Researcher: The target is human Hikeshi, which carries Hsp70 chaperones into the nucleus during heat stress. The binder is a helical minibinder of 97 residues.

Target sequence: MFGCLVAGRLVQTAAQQVAEDKFVFDLPDYESINHVVVFMLGTIPFPEGMGGSVYFSYPDSNGMPVWQLLGFVTNGKPSAIFKISGLKSGEGSQHPFGAMNIVRTPSVAQIGISVELLDSMAQQTPVGNAAVSSVDSFTQFTQKMLDNFYNFASSFAVSQAQMTPSPSEMFIPANVVLKWYENFQRRLAQNPLFW

Starting binder: SDRERLILAAKWAAILLRKALRLARQGNTEEAKELIEKAILYLRRIEKLATTPEEEEIVEQAIEAAQEALQLLEQGKPDEVEEILQEAIELLEELIQ

Structure prediction before any mutation:
């Protein structure tokens, strides 16, 4: 349903469902993380008039979770990049996750996604420092994200001698993935803002 | 694939029906009806994606349960809605597996 990506790490696609409308990803060694990408999996949208509020949670000095609203994902914005490097000692936000994650390892944070009405989301204010901070930081994050995508996609590559054909499976030649990676790297180096 | 799309649609429908059940318990009947109507849109998508007689029967029963829940809410009988919505949710969980 949802995905969570940190540059230089494998993408997470198996969120823990902690309530009917609430999902969580664990972020081990969160102190080394500066940005996180949250996105929707597949082509099936949110229900009309609904979207996802995205929260960051880290353990305080007592091991108690502190939750902070990062922002939103919607059908109109199905992926978002959030900066978390400045949030690891901030004050908590009002949040819907209750005491679901009472005990944590000090180095593990969480990304929480709550499925909500757009009208309710419009009344929420994200923490002010969640935006991407600079072109250099964005370029470094984008490069790490591309490396992660390449490693992820190439983990599905098979040689012809190792293929086990299935009517429901498709295969991507490793050259296509590498070609895409090299082209995107070149464009990013020429213009970090080529969007 | 059609199977992956069916599972995603079933997951969304289940979220909507569980939220509708909570709203019905709180007496928020009009909001509960809106969520059930949205869930039926996903159930009809499942109906188009179903490829086995078992999948077709499950989604047909889930649609009938959701439609009956709407009728009960319109009649001002929110207490009777819980068992019907729970049945629909259990049918959707069977599709997800």
């Amino acid at each position: 349903m949802f995905g969570c990506l940190v540059a230089g790490r494998l993408v997470q696609t198996a969120a823990q469902q902690v309530a009917e409308d609430k999902f969580v990803f664990d972020l081990p060694d969160y102190e080394s993380i500066n940005h996180v990408v949250v996105f929707m999996l597949g082509t099936i949208p949110f229900p009309e008039g609904m979207g996802g509020s995205v929260y960051f949670s880290y353990p305080d000095s007592n091991g108690m979770p502190v939750w902070q609203l990062l922002g939103f994902v919607t059908n109109g914005k199905p992926s978002a990049i959030f900066k978390i490097s400045g949030l690891k000692s901030g004050e908590g936000s009002q949040h819907p996750f209750g005491a679901m994650n009472i005990v944590r390892t000090p180095s593990v944070a969480q990304i929480g996604i709550s499925v909500e009405l757009l009208d309710s989301m419009a009344q929420q204010t994200p923490v002010g420092n969640a935006a991407v901070s600079s072109v250099d930081s964005f370029t470094q994050f984008t490069q790490k994200m591309l490396d992660n995508f390449y490693n992820f996609a190439s983990s599905f590559a098979v040689s012809q001698a190792q293929m086990t054909p299935s009517p429901s499976e498709m295969f991507i030649p490793a050259n296509v993935v590498l070609k895409w990676y090299e082209n995107f790297q070149r464009r990013l180096a020429q213009n970090p803002l080529f969007w | 694939s059609d199977r992956e799309r069916l599972i995603l649609a079933a997951k969304w429908a289940a979220i909507l029906l569980r939220k509708a059940l909570r709203l019905a318990r709180q007496g928020n009947t009009e909001e509960a009806k809106e969520l059930i109507e949205k869930a039926i849109l996903y159930l009809r998508r499942i109906e188009k994606l179903a490829t086995t007689p078992e999948e077709e029967e499950i989604v047909e029963q889930a649609i009938e349960a959701a439609q009956e829940a709407l009728q009960l809410l319109e009649q001002g009988k929110p207490d009777e809605v819980e068992e019907i919505l729970q049945e629909a949710i259990e049918l959707l969980e069977e599709l997800i597996q």

What is the site like?

Modeller: It spans strands and loops, with a hydrophobic patch including target Met1, Ile44, Pro47 and Val115 beside the acidic Glu20 and Asp21. The binder meets it mainly through helix 1, whose Trp12 lies on the patch. All structures and outcomes here are computed predictions, with no experimental test behind them.

Researcher: The first variant is Ala9Leu + Gln26Arg, both in helix 1. Ala9 only grazes target Ile44, and Gln26 makes no lasting contact. Does binding survive intact?

Modeller: Yes, and it is predicted to improve. Leu9 rests against target Ile44, while Arg26 stays uninvolved. The larger hydrophobic side chain probably fills space that alanine leaves open, though the swaps are not tried separately. Both enter the baseline, the best design so far.

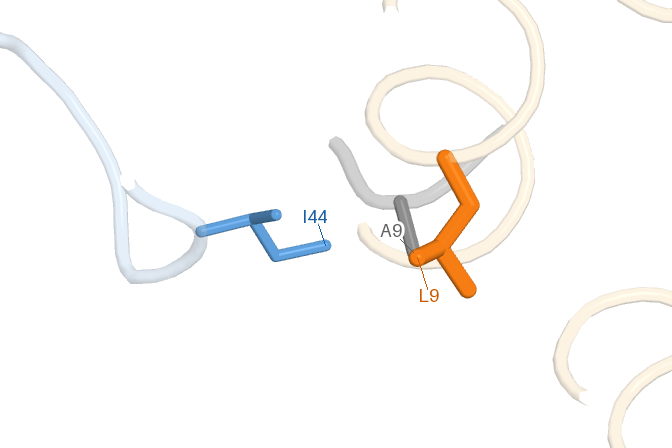
Ala9Leu beside target Ile44, with the old side chain gray, the new one orange and the target residue blue. In every panel, a dashed line is a polar contact in that particular model; the text follows the consensus of the predictions, so the two can differ.

Researcher: In that baseline, neither Arg26 nor helix 2's Arg45 holds a steady contact with the target. Does Arg26Gln + Arg45Leu outperform it?

Modeller: No, it is predicted to underperform badly, so the baseline stays. The binder cannot be placed reliably on the target, and the old contacts do not explain why.

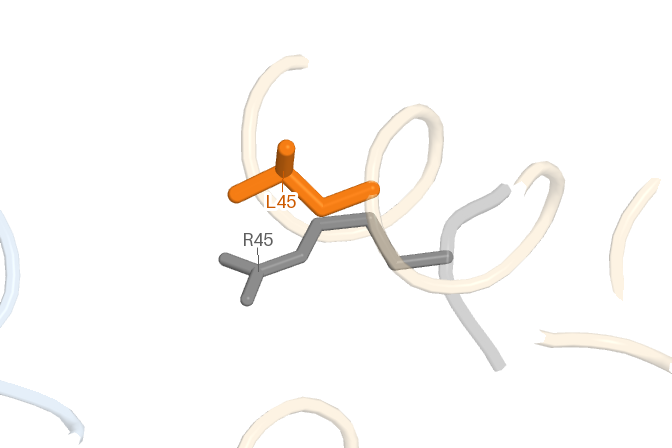
Arg45Leu, with no target residue near enough to be drawn.

Researcher: Leu8 lies against target Met1 and Ile44. Briefly: Leu8Phe + Arg26Gln and binding?

Modeller: The pair severely impairs predicted binding and is dropped. No dependable bound arrangement emerges. A rigid aromatic ring may be too bulky at position 8, although it is not the only change.

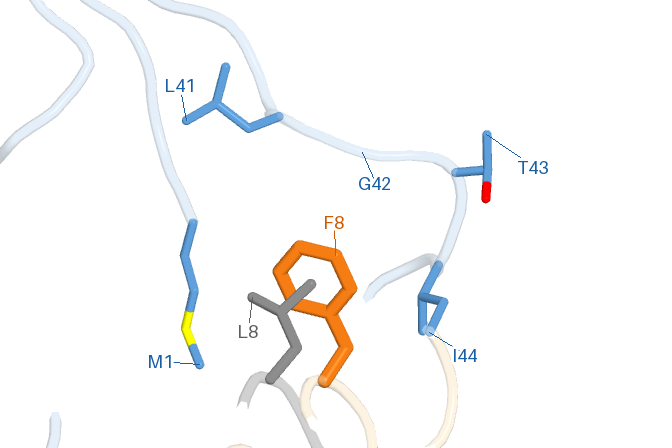
Leu8Phe with target Met1 and the stretch from Leu41 to Ile44.

Researcher: Ile15 nestles among target Glu20, Asp21, Met50 and Val115. Gain, loss or no change from Ile15Phe + Arg26Gln?

Modeller: A large predicted loss, leaving the baseline as it is. The complex is too uncertain to read new contacts from. Such an enclosed position plausibly lacks room for a ring, but a share for Arg26Gln cannot be excluded.

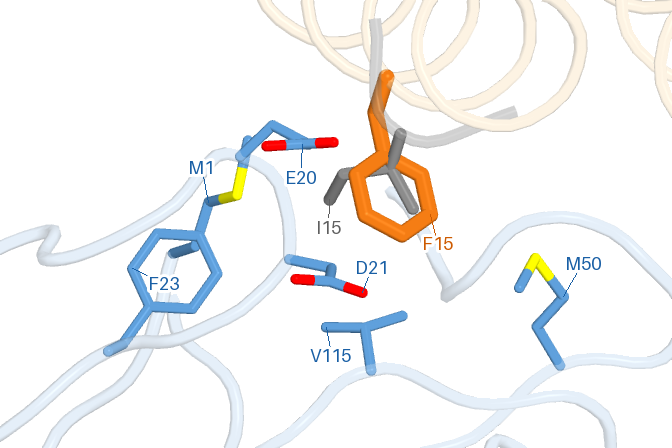
Ile15Phe among target Met1, Glu20, Asp21, Phe23, Met50 and Val115.

Researcher: Arg26Gln + Glu31Lys + Glu34Arg replaces residues with no stable target contact, the glutamates being in helix 2. Can you say whether the binder attaches better than before?

Modeller: No, it is expected to attach about as before, and the swaps are not kept. Lys31 forms a salt bridge with target Asp119, while Gln26 and Arg34 find no partner. Surface salt bridges often add little because water competes for the charges. The result also suggests that Arg26Gln alone does not account for the earlier losses.

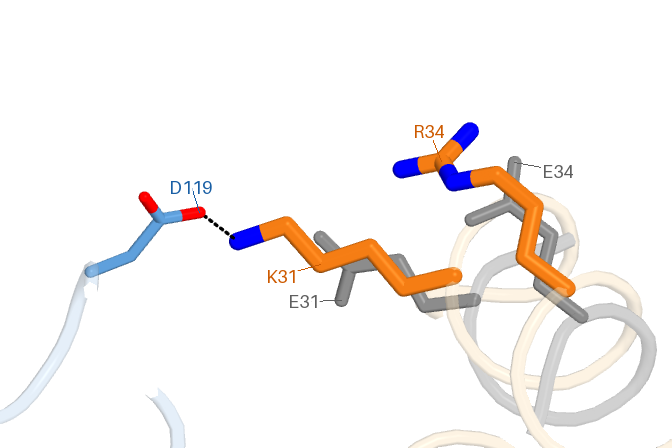
Glu31Lys + Glu34Arg with target Asp119.

Researcher: Leu8Thr + Arg26Gln again replaces the leucine touching target Met1 and Ile44. Does binding come through intact?

Modeller: Yes, and the prediction improves. Thr8 keeps target Ile44 but lets go of Met1, and Gln26 remains free. Binder Arg5 now reaches target Ile44, while binder Trp12 loses its packing and backbone hydrogen bond there. A smaller residue may let helix 1 settle more comfortably, though the gain belongs to the pair. The baseline is now the starting binder with Leu8Thr + Ala9Leu.

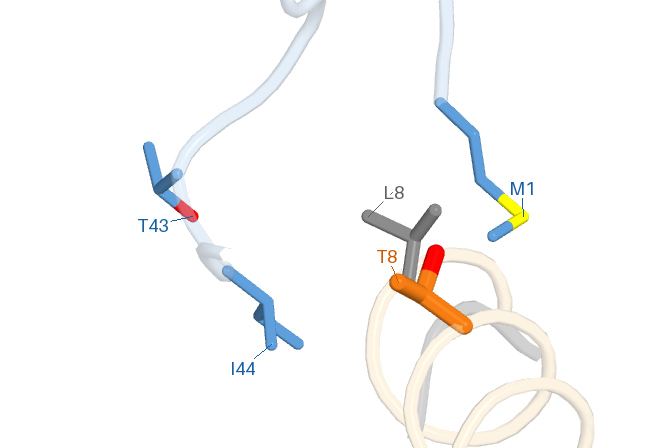
Leu8Thr beside target Met1, Thr43 and Ile44.

Researcher: Thr8 touches target Ile44. Binder Lys19 lies against target Met50 and Asp21, forms a salt bridge with the latter and hydrogen-bonds to the Val115 backbone. Does Thr8Leu + Lys19Met outperform the baseline?

Modeller: No, it underperforms in the prediction and is set aside. Leu8 regains target Met1, and Met19 leans on target Leu117 instead of lysine's partners. Methionine cannot supply the salt bridge or donate that hydrogen bond, which probably hurts, but restoring Leu8 may cost something too.

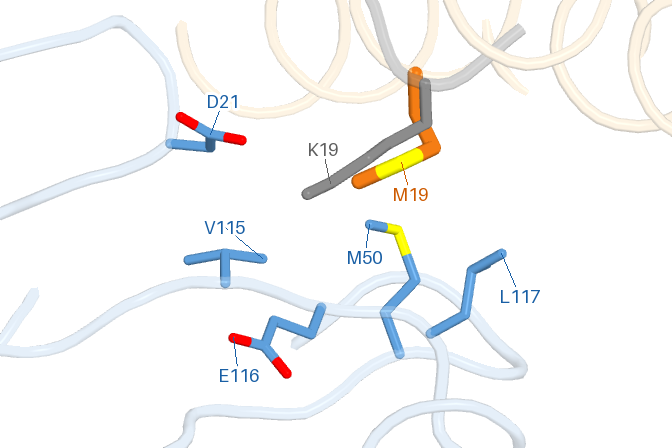
Lys19Met with target Asp21, Met50, Val115, Glu116 and Leu117.

Researcher: Binder Arg22 sits near target Lys22, and Glu93, in binder helix 4, near target Glu20. In brief, what does Arg22Gln + Glu93Lys do to binding?

Modeller: It greatly improves predicted binding, and both swaps join the baseline. Gln22 has no regular partner, while Lys93 lies along target Glu20 and forms a salt bridge with it. Binder Trp12 also recovers its hydrogen bond to the target's Ile44 backbone. The likely reason is that one like-charge repulsion disappears and another becomes an attraction, though their shares are unknown.

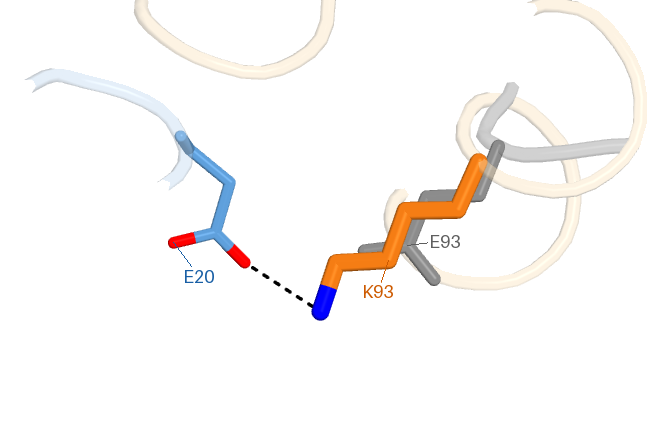
Glu93Lys beside target Glu20.

Researcher: Thr8 still touches target Ile44, and binder Glu31 now lies near the similarly charged target Asp119. Gain, loss or no change from Thr8Ile + Glu31Arg?

Modeller: Essentially no predicted change, so the baseline stands. Ile8 keeps the contact with target Ile44, and Arg31 pairs with target Asp119. Isoleucine branches like threonine and may fit similarly. As with Lys31, the added salt bridge brings no evident benefit.

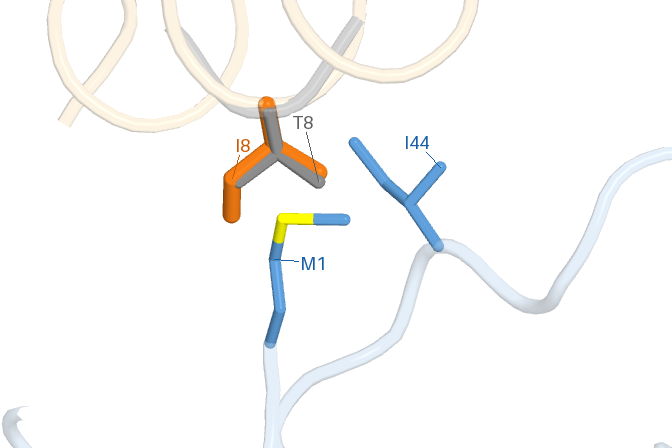
Thr8Ile beside target Met1 and Ile44.

Researcher: Thr8Phe changes only that threonine on target Ile44. Does the binder attach better afterwards?

Modeller: No, it is expected to attach far less well, and Thr8 stays. Phe8 touches target Met1 and Ile44, but binder Arg5 loses target Ile44 and binder Ile89 loses target Glu20. The ring probably pushes the binder out of position, which also fits the loss in the Leu8Phe variant.

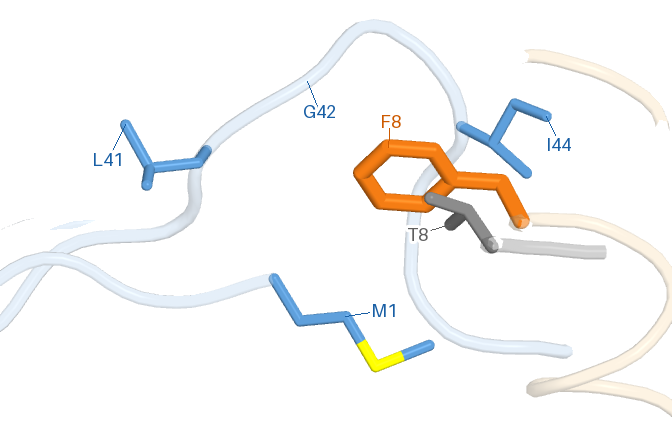
Thr8Phe with target Met1, Leu41, Gly42 and Ile44.

Researcher: Binder Leu41, in helix 2, and Ile96, in helix 4, make no sustained contact with the target. Does binding survive Leu41Glu + Ile96Tyr intact?

Modeller: Yes, and predicted binding improves, so both swaps are carried forward. Glu41 gains no contact, and Tyr96 merely brushes target Gln17 and Glu20. Binder Glu90 also comes near the like charge of target Glu20. These contacts do not readily explain the gain.

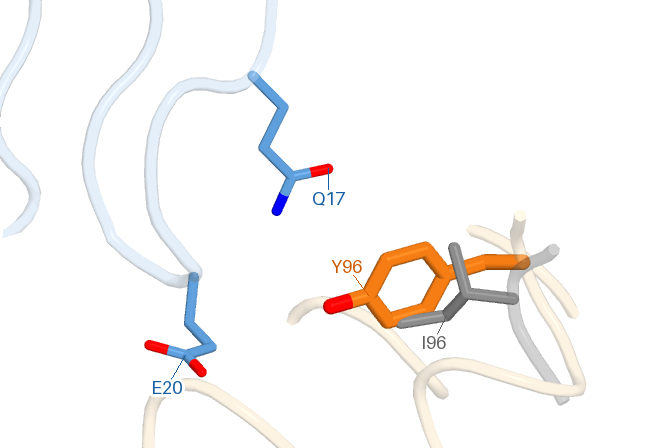
Ile96Tyr with target Gln17 and Glu20.

Researcher: Thr8Ile + Glu31Arg + Tyr96Ile replaces the threonine on target Ile44, the glutamate near target Asp119 and that tyrosine. Does this variant outperform the baseline?

Modeller: No, it is predicted to underperform slightly, so the baseline holds. Ile8 touches target Met1 and Ile44, Arg31 bridges to target Asp119, and Ile96 has no steady partner. Since the first two swaps together are neutral in the earlier baseline, this hints at a small contribution from Tyr96.

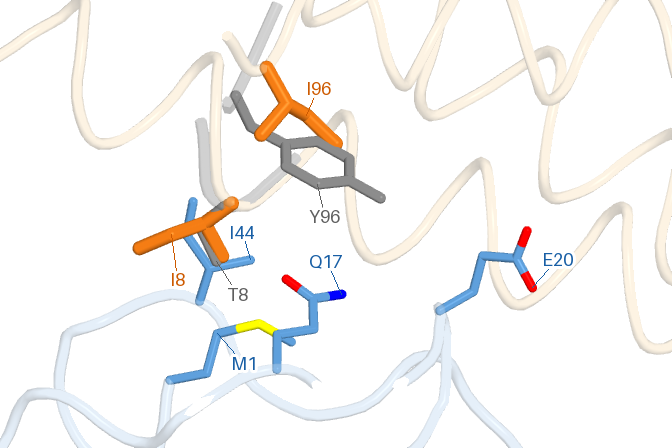
Thr8Ile + Tyr96Ile with target Met1, Gln17, Glu20 and Ile44.

Researcher: Binder Thr8 contacts target Ile44, Lys11 rests on target Met1, and Lys19 holds target Asp21, Met50 and Val115. Briefly: Thr8Val + Lys11Ser + Lys19Ile and binding?

Modeller: They greatly impair predicted binding, and none is kept. Val8 touches target Met1 and Ile44, and Ser11 still reaches Met1. Ile19 meets target Met50 and Leu117 but, like Met19, lacks lysine's salt bridge and hydrogen bond. That is a likely cause, although the other two swaps may contribute.

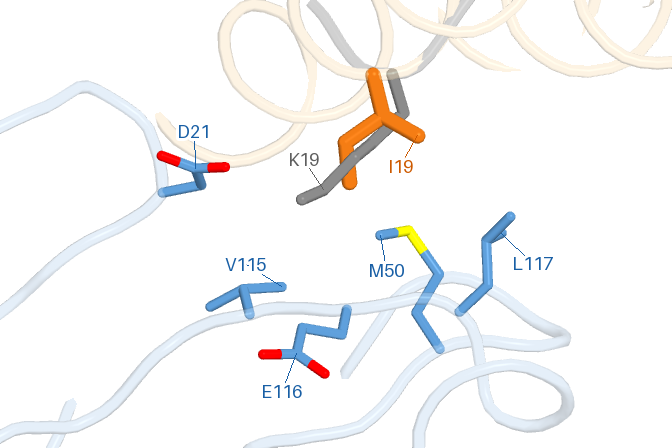
Lys19Ile with target Asp21, Met50, Val115, Glu116 and Leu117.

Researcher: Lys11Phe alone replaces the helix 1 lysine resting on target Met1. Gain, loss or no change?

Modeller: A large predicted loss, so Lys11 remains. Phe11 contacts target Met1 and Phe23, but farther along the helix, binder Ile15, Leu16 and Lys19 lose their packing against target Glu20, Met50 and Asp21, respectively. The ring seems to gain its contact by displacing its neighbours.

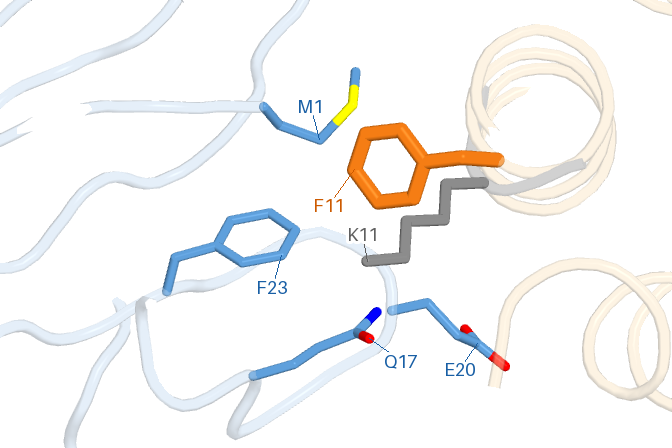
Lys11Phe with target Met1, Gln17, Glu20 and Phe23.

Researcher: Which design is best overall?

Modeller: The starting binder with Leu8Thr + Ala9Leu + Arg22Gln + Leu41Glu + Glu93Lys + Ile96Tyr. It is predicted to bind far better than the start, with a confidently modelled interface.

Final binder: SDRERLITLAKWAAILLRKALQLARQGNTEEAKELIEKAIEYLRRIEKLATTPEEEEIVEQAIEAAQEALQLLEQGKPDEVEEILQEAIELLKELYQ

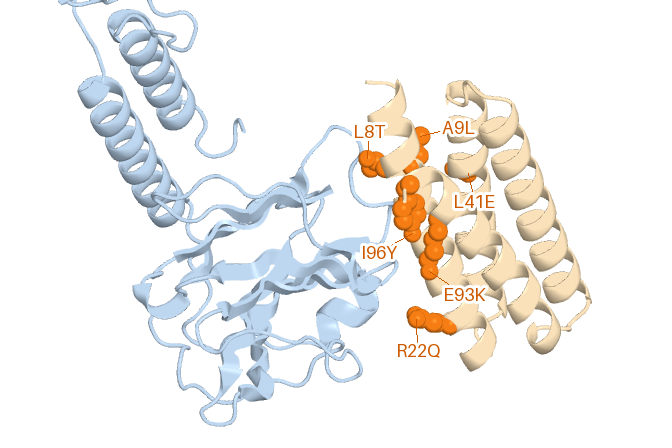
The final complex, with the target pale blue, the binder pale orange and the side chains that differ from the start as orange spheres.

Researcher: What does this target want from a binder?

Modeller: The predictions favor a closely fitting helix 1 built around Trp12, which is never swapped but covers the hydrophobic patch and hydrogen-bonds to the target backbone. Aliphatic side chains surround it: Leu9 on target Ile44, and Ile15 and Leu16 against target Met50. Position 8 does well with a compact threonine, and isoleucine appears tolerated.

They also favor positive charge facing the target's acidic loop, with binder Lys19 at target Asp21 and binder Arg18 and Lys93 at target Glu20, alongside a neutral residue at binder position 22. Most of these preferences come from combined swaps or modelled contacts, so individual contributions remain uncertain.

A salt bridge to target Asp119 offers no evident gain. The predictions argue against phenylalanine at binder positions 8 and 11, and probably 15, and against trading Lys19 for a hydrophobic residue. They also urge caution with binder Arg45, whose leucine variant fares badly for reasons the contacts do not reveal.